Researcher: What surface does the binder cover on this FeoA-like domain-containing protein, a ferrous iron transporter protein from Actinomycetota?

Target: MQDETRDICREDCEEAMEALYRFERDGRTATLSDLMQEPDLDGRPVADIVMELALNGQVELSGDSVSLTPRGRDIGHRIYSRHILAERLLRALGLRESCAHEEACRMEHILDDEAVAEATKRLDRFETMLDSGVQRLADASPGEYHVAFLATGRTQRRRLEDMGIGQGAQLRVWRKQPRGPVEVEAHGARLALGRGVATKILVAPHLNSNSDTQLDS

Starting binder: DDEREEFFSLFQKLLSFPFNPDDDEDDEEDFEELVDALGEVMEDLYGIDGDETTSALFEIFFFLFS

Structure prediction before any mutation:
Amino acid sequence: MQDETRDICREDCEEAMEALYRFERDGRTATLSDLMQEPDLDGRPVADIVMELALNGQVELSGDSVSLTPRGRDIGHRIYSRHILAERLLRALGLRESCAHEEACRMEHILDDEAVAEATKRLDRFETMLDSGVQRLADASPGEYHVAFLATGRTQRRRLEDMGIGQGAQLRVWRKQPRGPVEVEAHGARLALGRGVATKILVAPHLNSNSDTQLDS
Amino acid sequence: DDEREEFFSLFQKLLSFPFNPDDDEDDEEDFEELVDALGEVMEDLYGIDGDETTSALFEIFFFLFS
């Protein structure tokens, strides 16, 4: 008794539209009963929410079936996109999958759609970069590399550039200790870089090192 | 839970961070402060490495790829 008596808030409506959007992505048409079974709608006044959405032109009712209108689908897609971006970003930052999902469910109601779209582009570009072979210097095996970029603030970036470690610089990694500094050669000088610093230096393999070694024998 | 509310606030600020092409030195310093705070809160709440979090945020959001 009765969640039907409480006021409907924006989050209630957003959860319902996201759920309906997920049903559509699965090729299913939700019934009112289906929505009442949704975990993200547990404890919410589902029947009142659906009536509010219908009054706002966001869903259509046909018997027990609830379907999104084009306007409702647009909103549902935006809420879904917020959830997906938040979950992806939190997982990239180290949260376990279940934890990232739970936090994304909470965040989707407060995120700005334009900010989410921009962050999605940046995260997509970053993941593409990782697939191209860019890695942290701290993780690099011995070999020849060039600095792709420095993932740090201006003061530390300037210090690294003063040491000859700027974008485009060639580095040779001599040896890598599991817990010690990373030993590199830059411009003919050997340097020992702390692992914290080495984590912030992104490198790519130097393409010519494999083909220019002219060493046929 | 005040710390979780702080986390959500910082996360929203991260996604809405106003990079200003006219004065990127101020943006970079402000961004660094934001991501340092976020890394600390996430370490406290979830036990993840704050330095790795900060580095990932620079890798994803800073202008080297835009």
């Amino acid at each position: 008794m009765q969640d039907e008596t409480r006021d409907i808030c924006r989050e209630d409506c957003e959860e319902a539209m996201e759920a309906l959007y997920r049903f559509e992505r699965d090729g299913r048409t939700a019934t009112l009963s289906d929505l009442m079974q949704e975990p993200d709608l547990d404890g919410r006044p589902v029947a009142d929410i659906v009536m509010e959405l219908a009054l706002n032109g966001q869903v259509e009712l046909s018997g027990d079936s609830v379907s999104l209108t084009p306007r409702g689908r647009d909103i549902g897609h935006r809420i879904y996109s917020r959830h997906i971006l938040a979950e992806r970003l939190l997982r990239a930052l180290g949260l376990r999958e279940s934890c990232a999902h739970e936090e994304a469910c909470r965040m989707e109601h407060i995120l700005d759609d334009e900010a989410v779209a921009e962050a999605t582009k940046r995260l997509d570009r970053f993941e593409t970069m990782l697939d191209s072979g860019v890695q942290r210097l701290a993780d690099a095996s011995p070999g020849e590399y060039h600095v792709a970029f420095l993932a740090t603030g201006r003061t530390q970036r300037r210090r690294l550039e003063d040491m000859g470690i700027g974008q485009g610089a060639q580095l040779r990694v001599w040896r890598k200790q599991p817990r010690g500094p990373v030993e590199v050669e830059a411009h003919g000088a050997r340097l020992a870089l702390g692992r914290g610093v080495a984590t912030k230096i992104l490198v790519a393999p130097h393409l010519n090192s494999n083909s220019d070694t002219q060493l046929d024998s | 839970d005040d710390e979780r509310e702080e986390f959500f606030s910082l996360f929203q600020k991260l996604l809405s961070f106003p990079f200003n092409p006219d004065d990127d030195e101020d943006d970079e310093e402000d961004f660094e402060e934001l991501v340092d705070a976020l890394g600390e809160v996430m370490e406290d709440l979830y036990g993840i490495d704050g330095d790795e979090t900060t580095s990932a945020l620079f890798e994803i959001f800073f202008f080297l790829f835009s």

Modeller: It covers a largely hydrophobic helical face bordered by charged residues, plus a neighbouring strand and loop. The binder has 66 residues, so every higher number here belongs to the target. All structures and binding changes are computed, and none is confirmed by measurement.

Researcher: Does L14V+L57A do anything to binding at all?

Modeller: Not really, it is predicted to be neutral, so the starting design remains the current lead. L14 only grazes target L89, and valine loses that touch. Alanine at 57 gives up most of leucine's contact with target L93, though binder T53 gains a hydrogen bond to the L93 backbone, which may compensate.

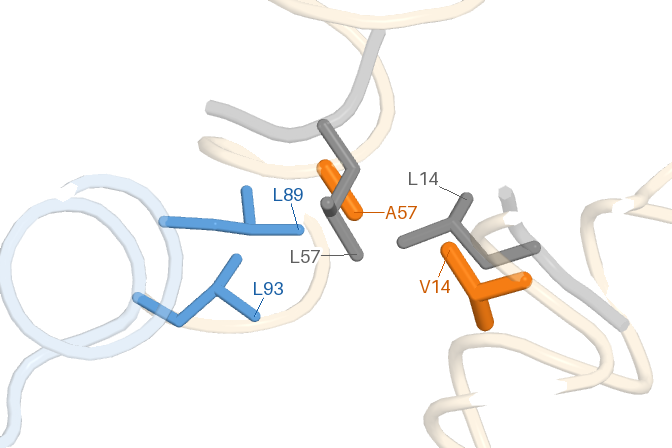
L57A and L14V beside target L89 and L93, with old side chains gray, new ones orange and target residues blue. Throughout, dashed lines are the polar contacts of just the one model drawn; the discussion ignores those that don't recur across predictions.

Researcher: True or false: E25L+I60T makes the binder weaker.

Modeller: True, the prediction is weaker binding. In the third helix, I60 lies against target R122, L123 and F126, whereas the smaller, polar threonine just brushes F126. Position 25 also loses target R154, so either mutation could be responsible.

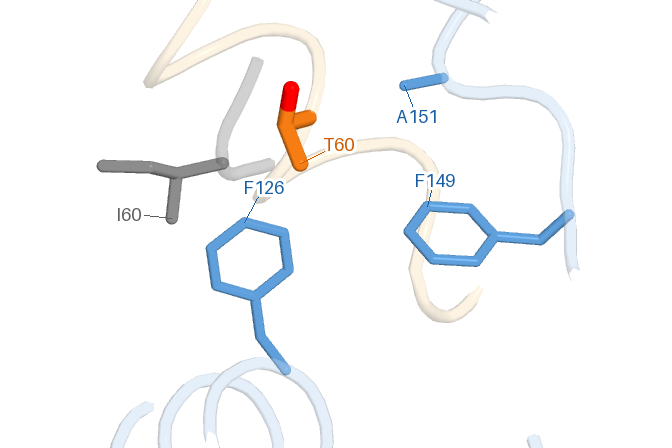
I60T with target F126, F149 and A151, the old binder overlaid on the new pose.

Researcher: What affinity change is expected for Y46L+I48H?

Modeller: A large predicted decrease. In the lead, Y46 in the second helix rests on target L95, C99 and E103 and hydrogen-bonds to E103, while loop residue I48 meets target G94. Leucine cannot make that bond, but the variant has no reliable binding pose, so the cause is uncertain.

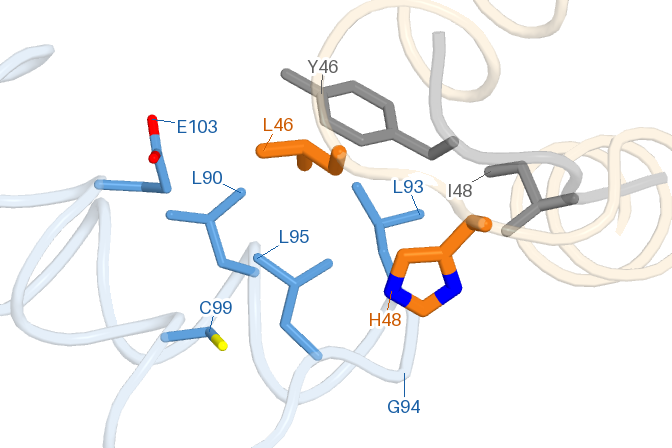
Y46L and I48H with target L90, L93, G94, L95, C99 and E103.

Researcher: Categorise L15V+E28V+S66Q: affinity-enhancing, affinity-reducing or affinity-neutral.

Modeller: Affinity-neutral, as modelled. In the first helix, L15 contacts target L85 and L111; valine keeps L111 and trades L85 for A115 and V116, staying in hydrophobic company. V28 loses glutamate's bonds to target R154 and R157, suggesting they are dispensable. The terminal Q66 makes only glancing contacts.

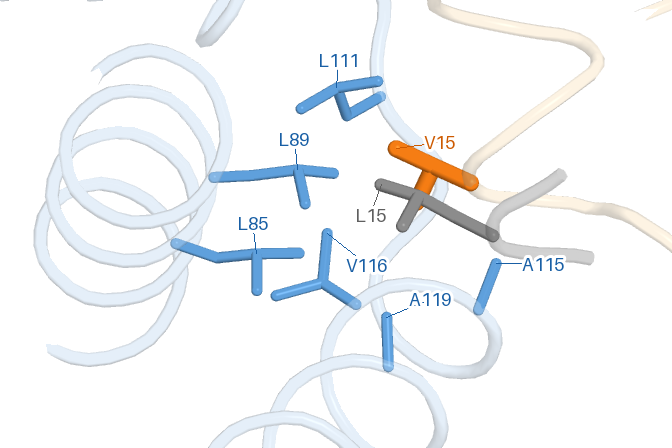
L15V with target L85, L89, L111, A115, V116 and A119.

Researcher: Relative to the current lead, is L15W+E25Y+F62Q tighter or looser?

Modeller: Looser, by prediction. W15 reaches more of the target and hydrogen-bonds to D112, but binder F11 loses L89 and L111, perhaps because the bulky ring displaces the helix. Y25 moves from target R154 to T155, and Q62 gains F149, A151 and T152. Added contacts need not mean a better fit.

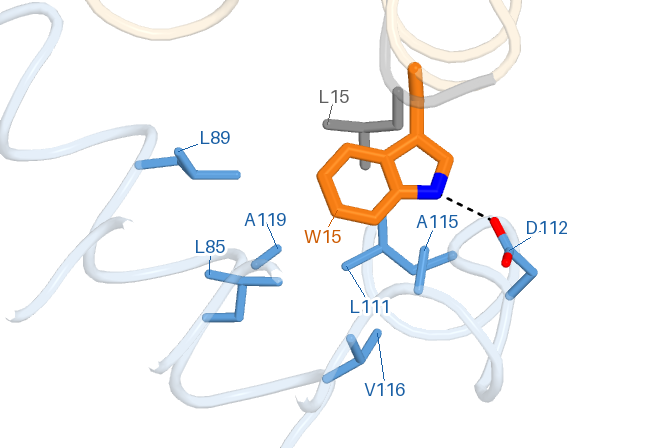
L15W amid target L85, L111, D112, A115 and A119, the old binder overlaid on the new pose.

Researcher: Consider L15F+Y46D+F61Q. Does it raise, lower or preserve binding?

Modeller: It lowers predicted binding sharply, leaving no dependable pose. F61 normally sits against target L89, A119 and R122. Glutamine there and aspartate at 46 replace aromatic rings with polar groups, and aspartate could repel target E103. The larger ring at 15 cannot be judged separately.

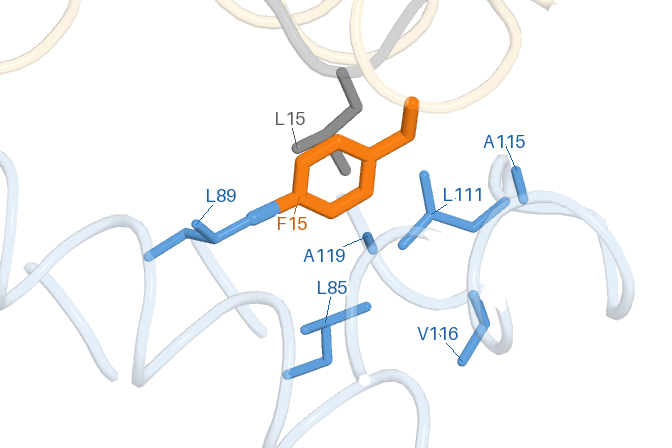
L15F with target L85, L89, L111, A115, V116 and A119.

Researcher: Does F11A+L15I+E28N affect binding?

Modeller: Yes, it is predicted to weaken it greatly. F11 nestles among target A86, L89, L90, M107 and L111, while alanine scarcely reaches M107. I15 still finds hydrophobic partners in L89, L111 and A115, and N28 lets go of the target. The space vacated by F11 seems the likeliest cause.

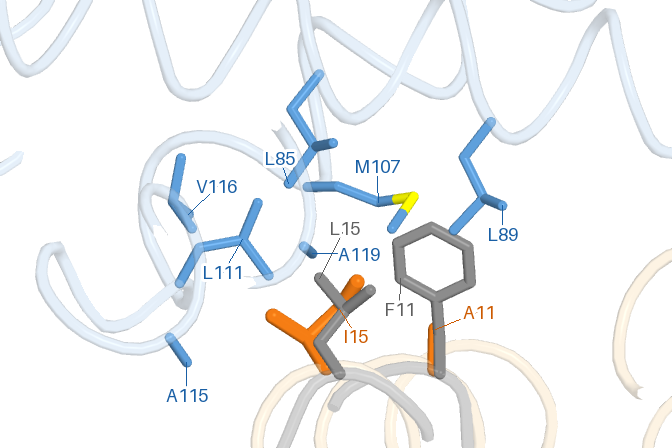
L15I and F11A with target residues including L85, L89, M107 and L111.

Researcher: True or false: R4M+L15R gives a weaker binder.

Modeller: True, far weaker in the prediction, with no trustworthy pose. Methionine cannot keep R4's salt bridge to target E103. Arginine at 15 would bring a charge among the target's leucines, which is plausibly costly.

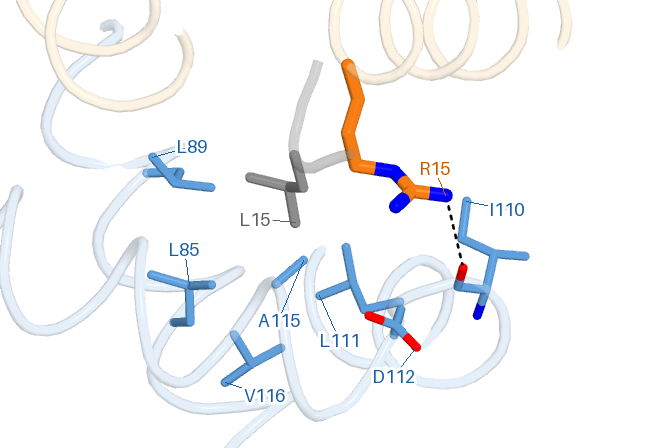
L15R with target residues including L85, L89, L111 and D112.

Researcher: What is the expected affinity change for L15S+M42Q?

Modeller: A steep predicted decrease, again without a reliable pose. Both mutations put polar groups where hydrophobic side chains meet target leucines: L15 against L85 and L111, and M42 against L93. Those surfaces would probably be poorly covered.

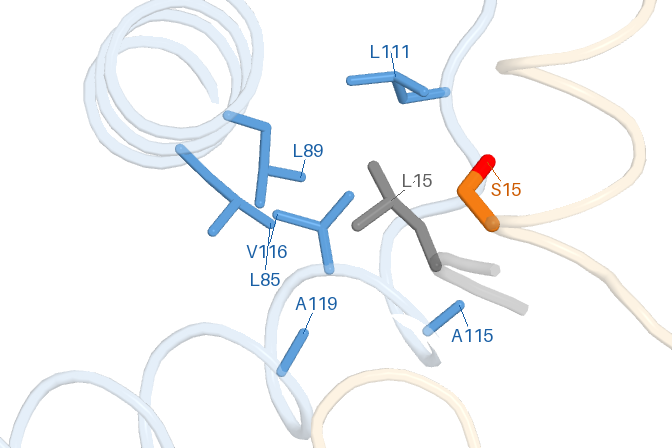
L15S with target L85, L89, L111, A115, V116 and A119.

Researcher: Is R4L+F8K+E28H affinity-enhancing, reducing or neutral?

Modeller: Neutral, in the prediction. L4 loses the salt bridge to target E103 but also escapes the like charge of R106. K8 retains phenylalanine's partners, R106, M107 and I110, presumably through its long hydrocarbon stem. H28 keeps only G153. Since R4 appears replaceable here, suspicion in R4M+L15R falls on L15R.

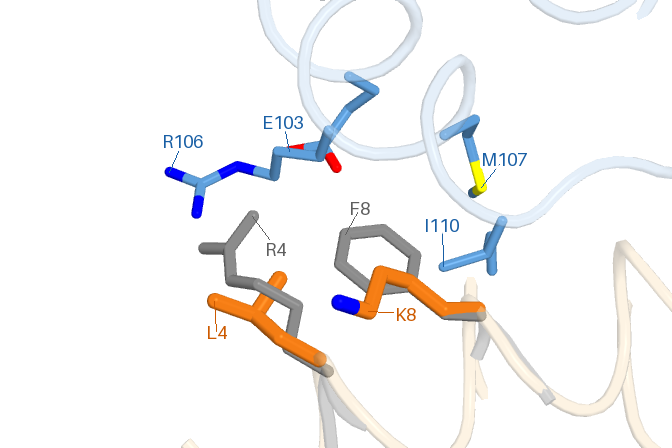
F8K and R4L with target E103, R106, M107 and I110.

Researcher: Is M42N+Y46G tighter or looser than the lead?

Modeller: Much looser, as computed. N42 exchanges methionine's hydrophobic contact with target L93 for a hydrogen bond to its backbone. Glycine loses all of tyrosine's contacts, merely skimming G94, and may destabilise the helix. Every variant replacing Y46 so far fares badly, although each carries another mutation too.

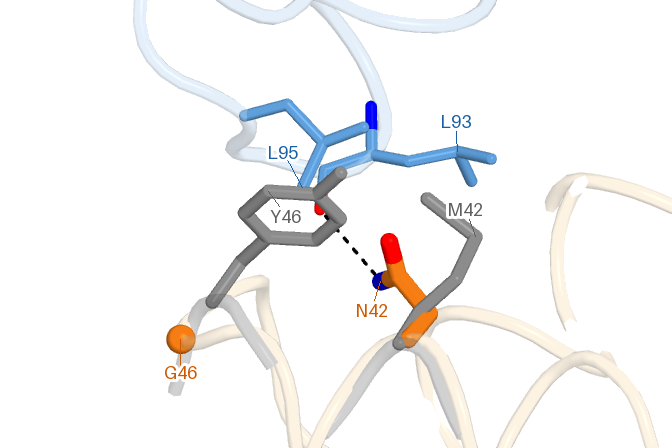
Y46G and M42N with target L93 and L95, the old binder overlaid on the new pose.

Researcher: Consider A56K+F63Y. Does it raise, lower or preserve binding?

Modeller: It raises predicted binding, and this variant becomes the current lead. Both positions are in the third helix. A56 hardly reaches the target, whereas lysine's long chain lies along L93 and F126. F63 has no stable contact, but tyrosine settles on F149, L150, A151 and T152, as binder F58 leaves the last two. Either mutation, or both, may supply the gain.

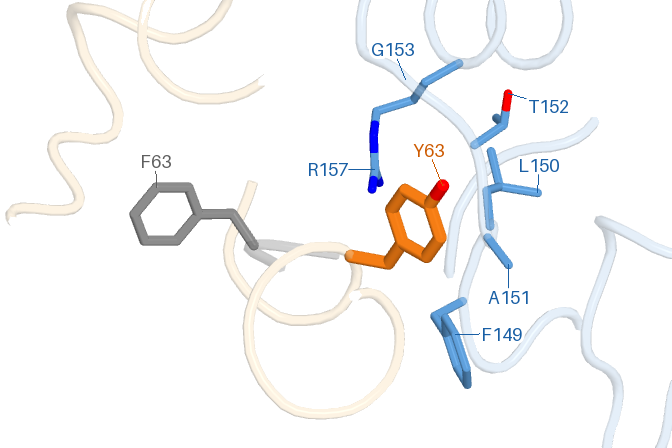
F63Y with target F149 through G153 and R157, the old binder overlaid on the new pose.

Researcher: Does L15I+S55I+F65P do anything to binding?

Modeller: Yes, it is predicted to strengthen it, and all three join the current lead. I15 keeps leucine's contacts with target L85, L111 and A115 and adds V116 and A119. I55 reaches T199, where serine has no lasting partner. In the tail, P65 trades phenylalanine's contacts with R122 and R125 for F149 and a backbone hydrogen bond to R125. Credit cannot be divided, but isoleucine looks compatible with this site, further implicating F11A earlier.

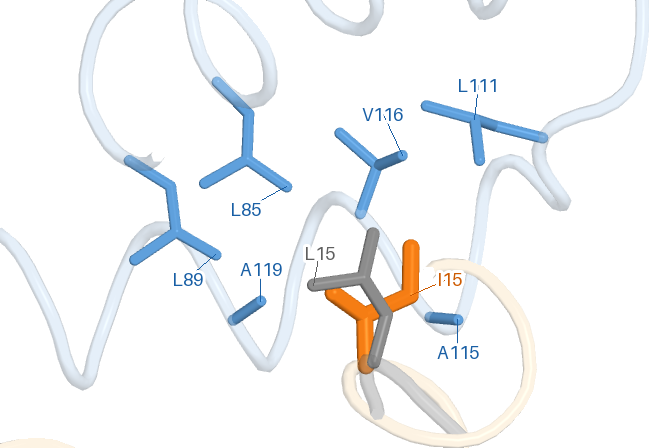
L15I with target L85, L89, L111, A115, V116 and A119.

Researcher: True or false: P21L+S66Q weakens binding.

Modeller: False; predicted binding barely shifts, so the lead stands. Neither proline nor leucine at loop position 21 engages the target. Q66 gains a backbone hydrogen bond to target R125, which may count for little at a chain end.

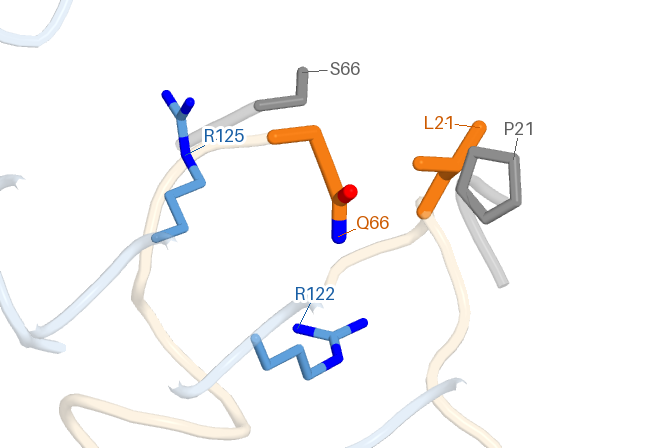
S66Q and P21L with target R122 and R125.

Researcher: What change is expected for E28L+E59R+F61L?

Modeller: A decrease in predicted affinity. E59 contacts target F126 and forms a salt bridge with R136; arginine loses both, probably repelled by the like charge. L61 keeps its backbone bond to R122 but shifts from L89 and A119 to L123 and F126. Position 28 only grazes G153 either way, so the other two are likelier causes.

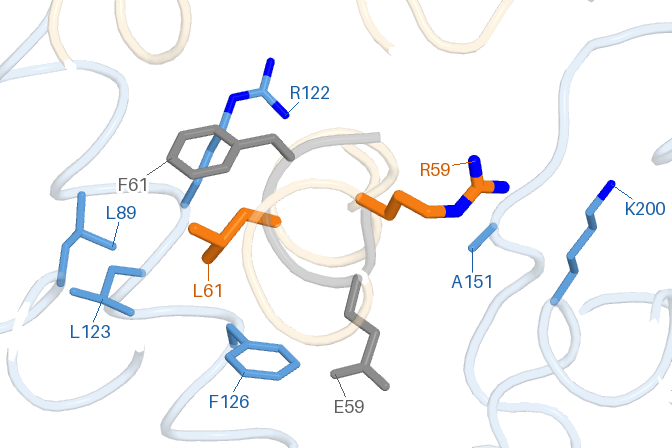
F61L and E59R with target L89, R122, L123, F126, A151 and K200, the old binder overlaid on the new pose.

Researcher: How would you categorise P18A+E29D?

Modeller: Affinity-reducing, by prediction. Unlike proline, loop residue A18 contacts target E118 and A119 and forms a backbone hydrogen bond to R122. Position 29 stays clear of the target in both forms. These contacts do not explain the loss, though removing proline may loosen the loop.

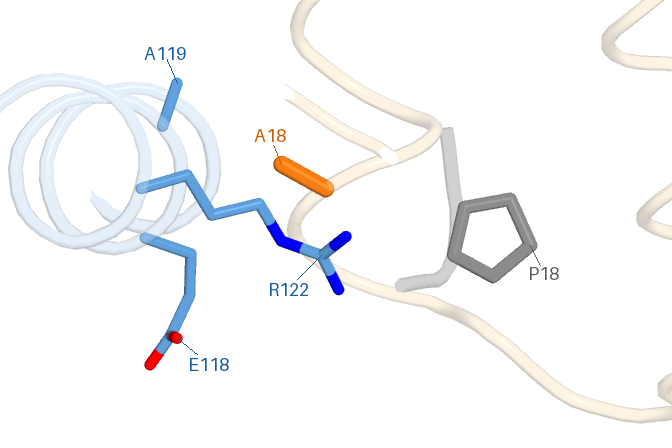
P18A with target E118, A119 and R122, the old binder overlaid on the new pose.

Researcher: Which design is best overall?

Modeller: The one carrying L15I+S55I+A56K+F63Y+F65P. It is predicted to bind far better than the start, with a confidently modelled interface.

Final binder: DDEREEFFSLFQKLISFPFNPDDDEDDEEDFEELVDALGEVMEDLYGIDGDETTIKLFEIFFYLPS

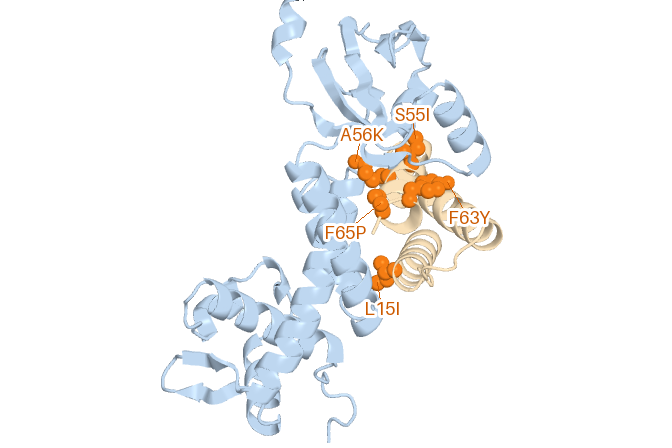
The final complex, with the target pale blue, the binder pale orange and side chains that differ from the start as orange spheres.

Researcher: What does this target want from a binder?

Modeller: The predictions favor a hydrophobic core, though each position's role is inferred from combined mutations. That means an aromatic ring at binder position 11, a medium aliphatic side chain such as isoleucine at 15, methionine at 42 against target L93, and tyrosine at 46 reaching E103. Along the third helix and tail, they favor I55, long-chained K56, acidic E59 facing target R136, hydrophobic I60 and F61, and Y63 and P65 against target F149.

Binder positions 4, 8, 14, 21, 28, 57 and 66 appear more forgiving. The predictions argue against shrinking F11, replacing Y46, putting bulky, polar or charged groups at 15, making 42 or 60 polar, reversing the charge at 59 and, more tentatively, removing P18.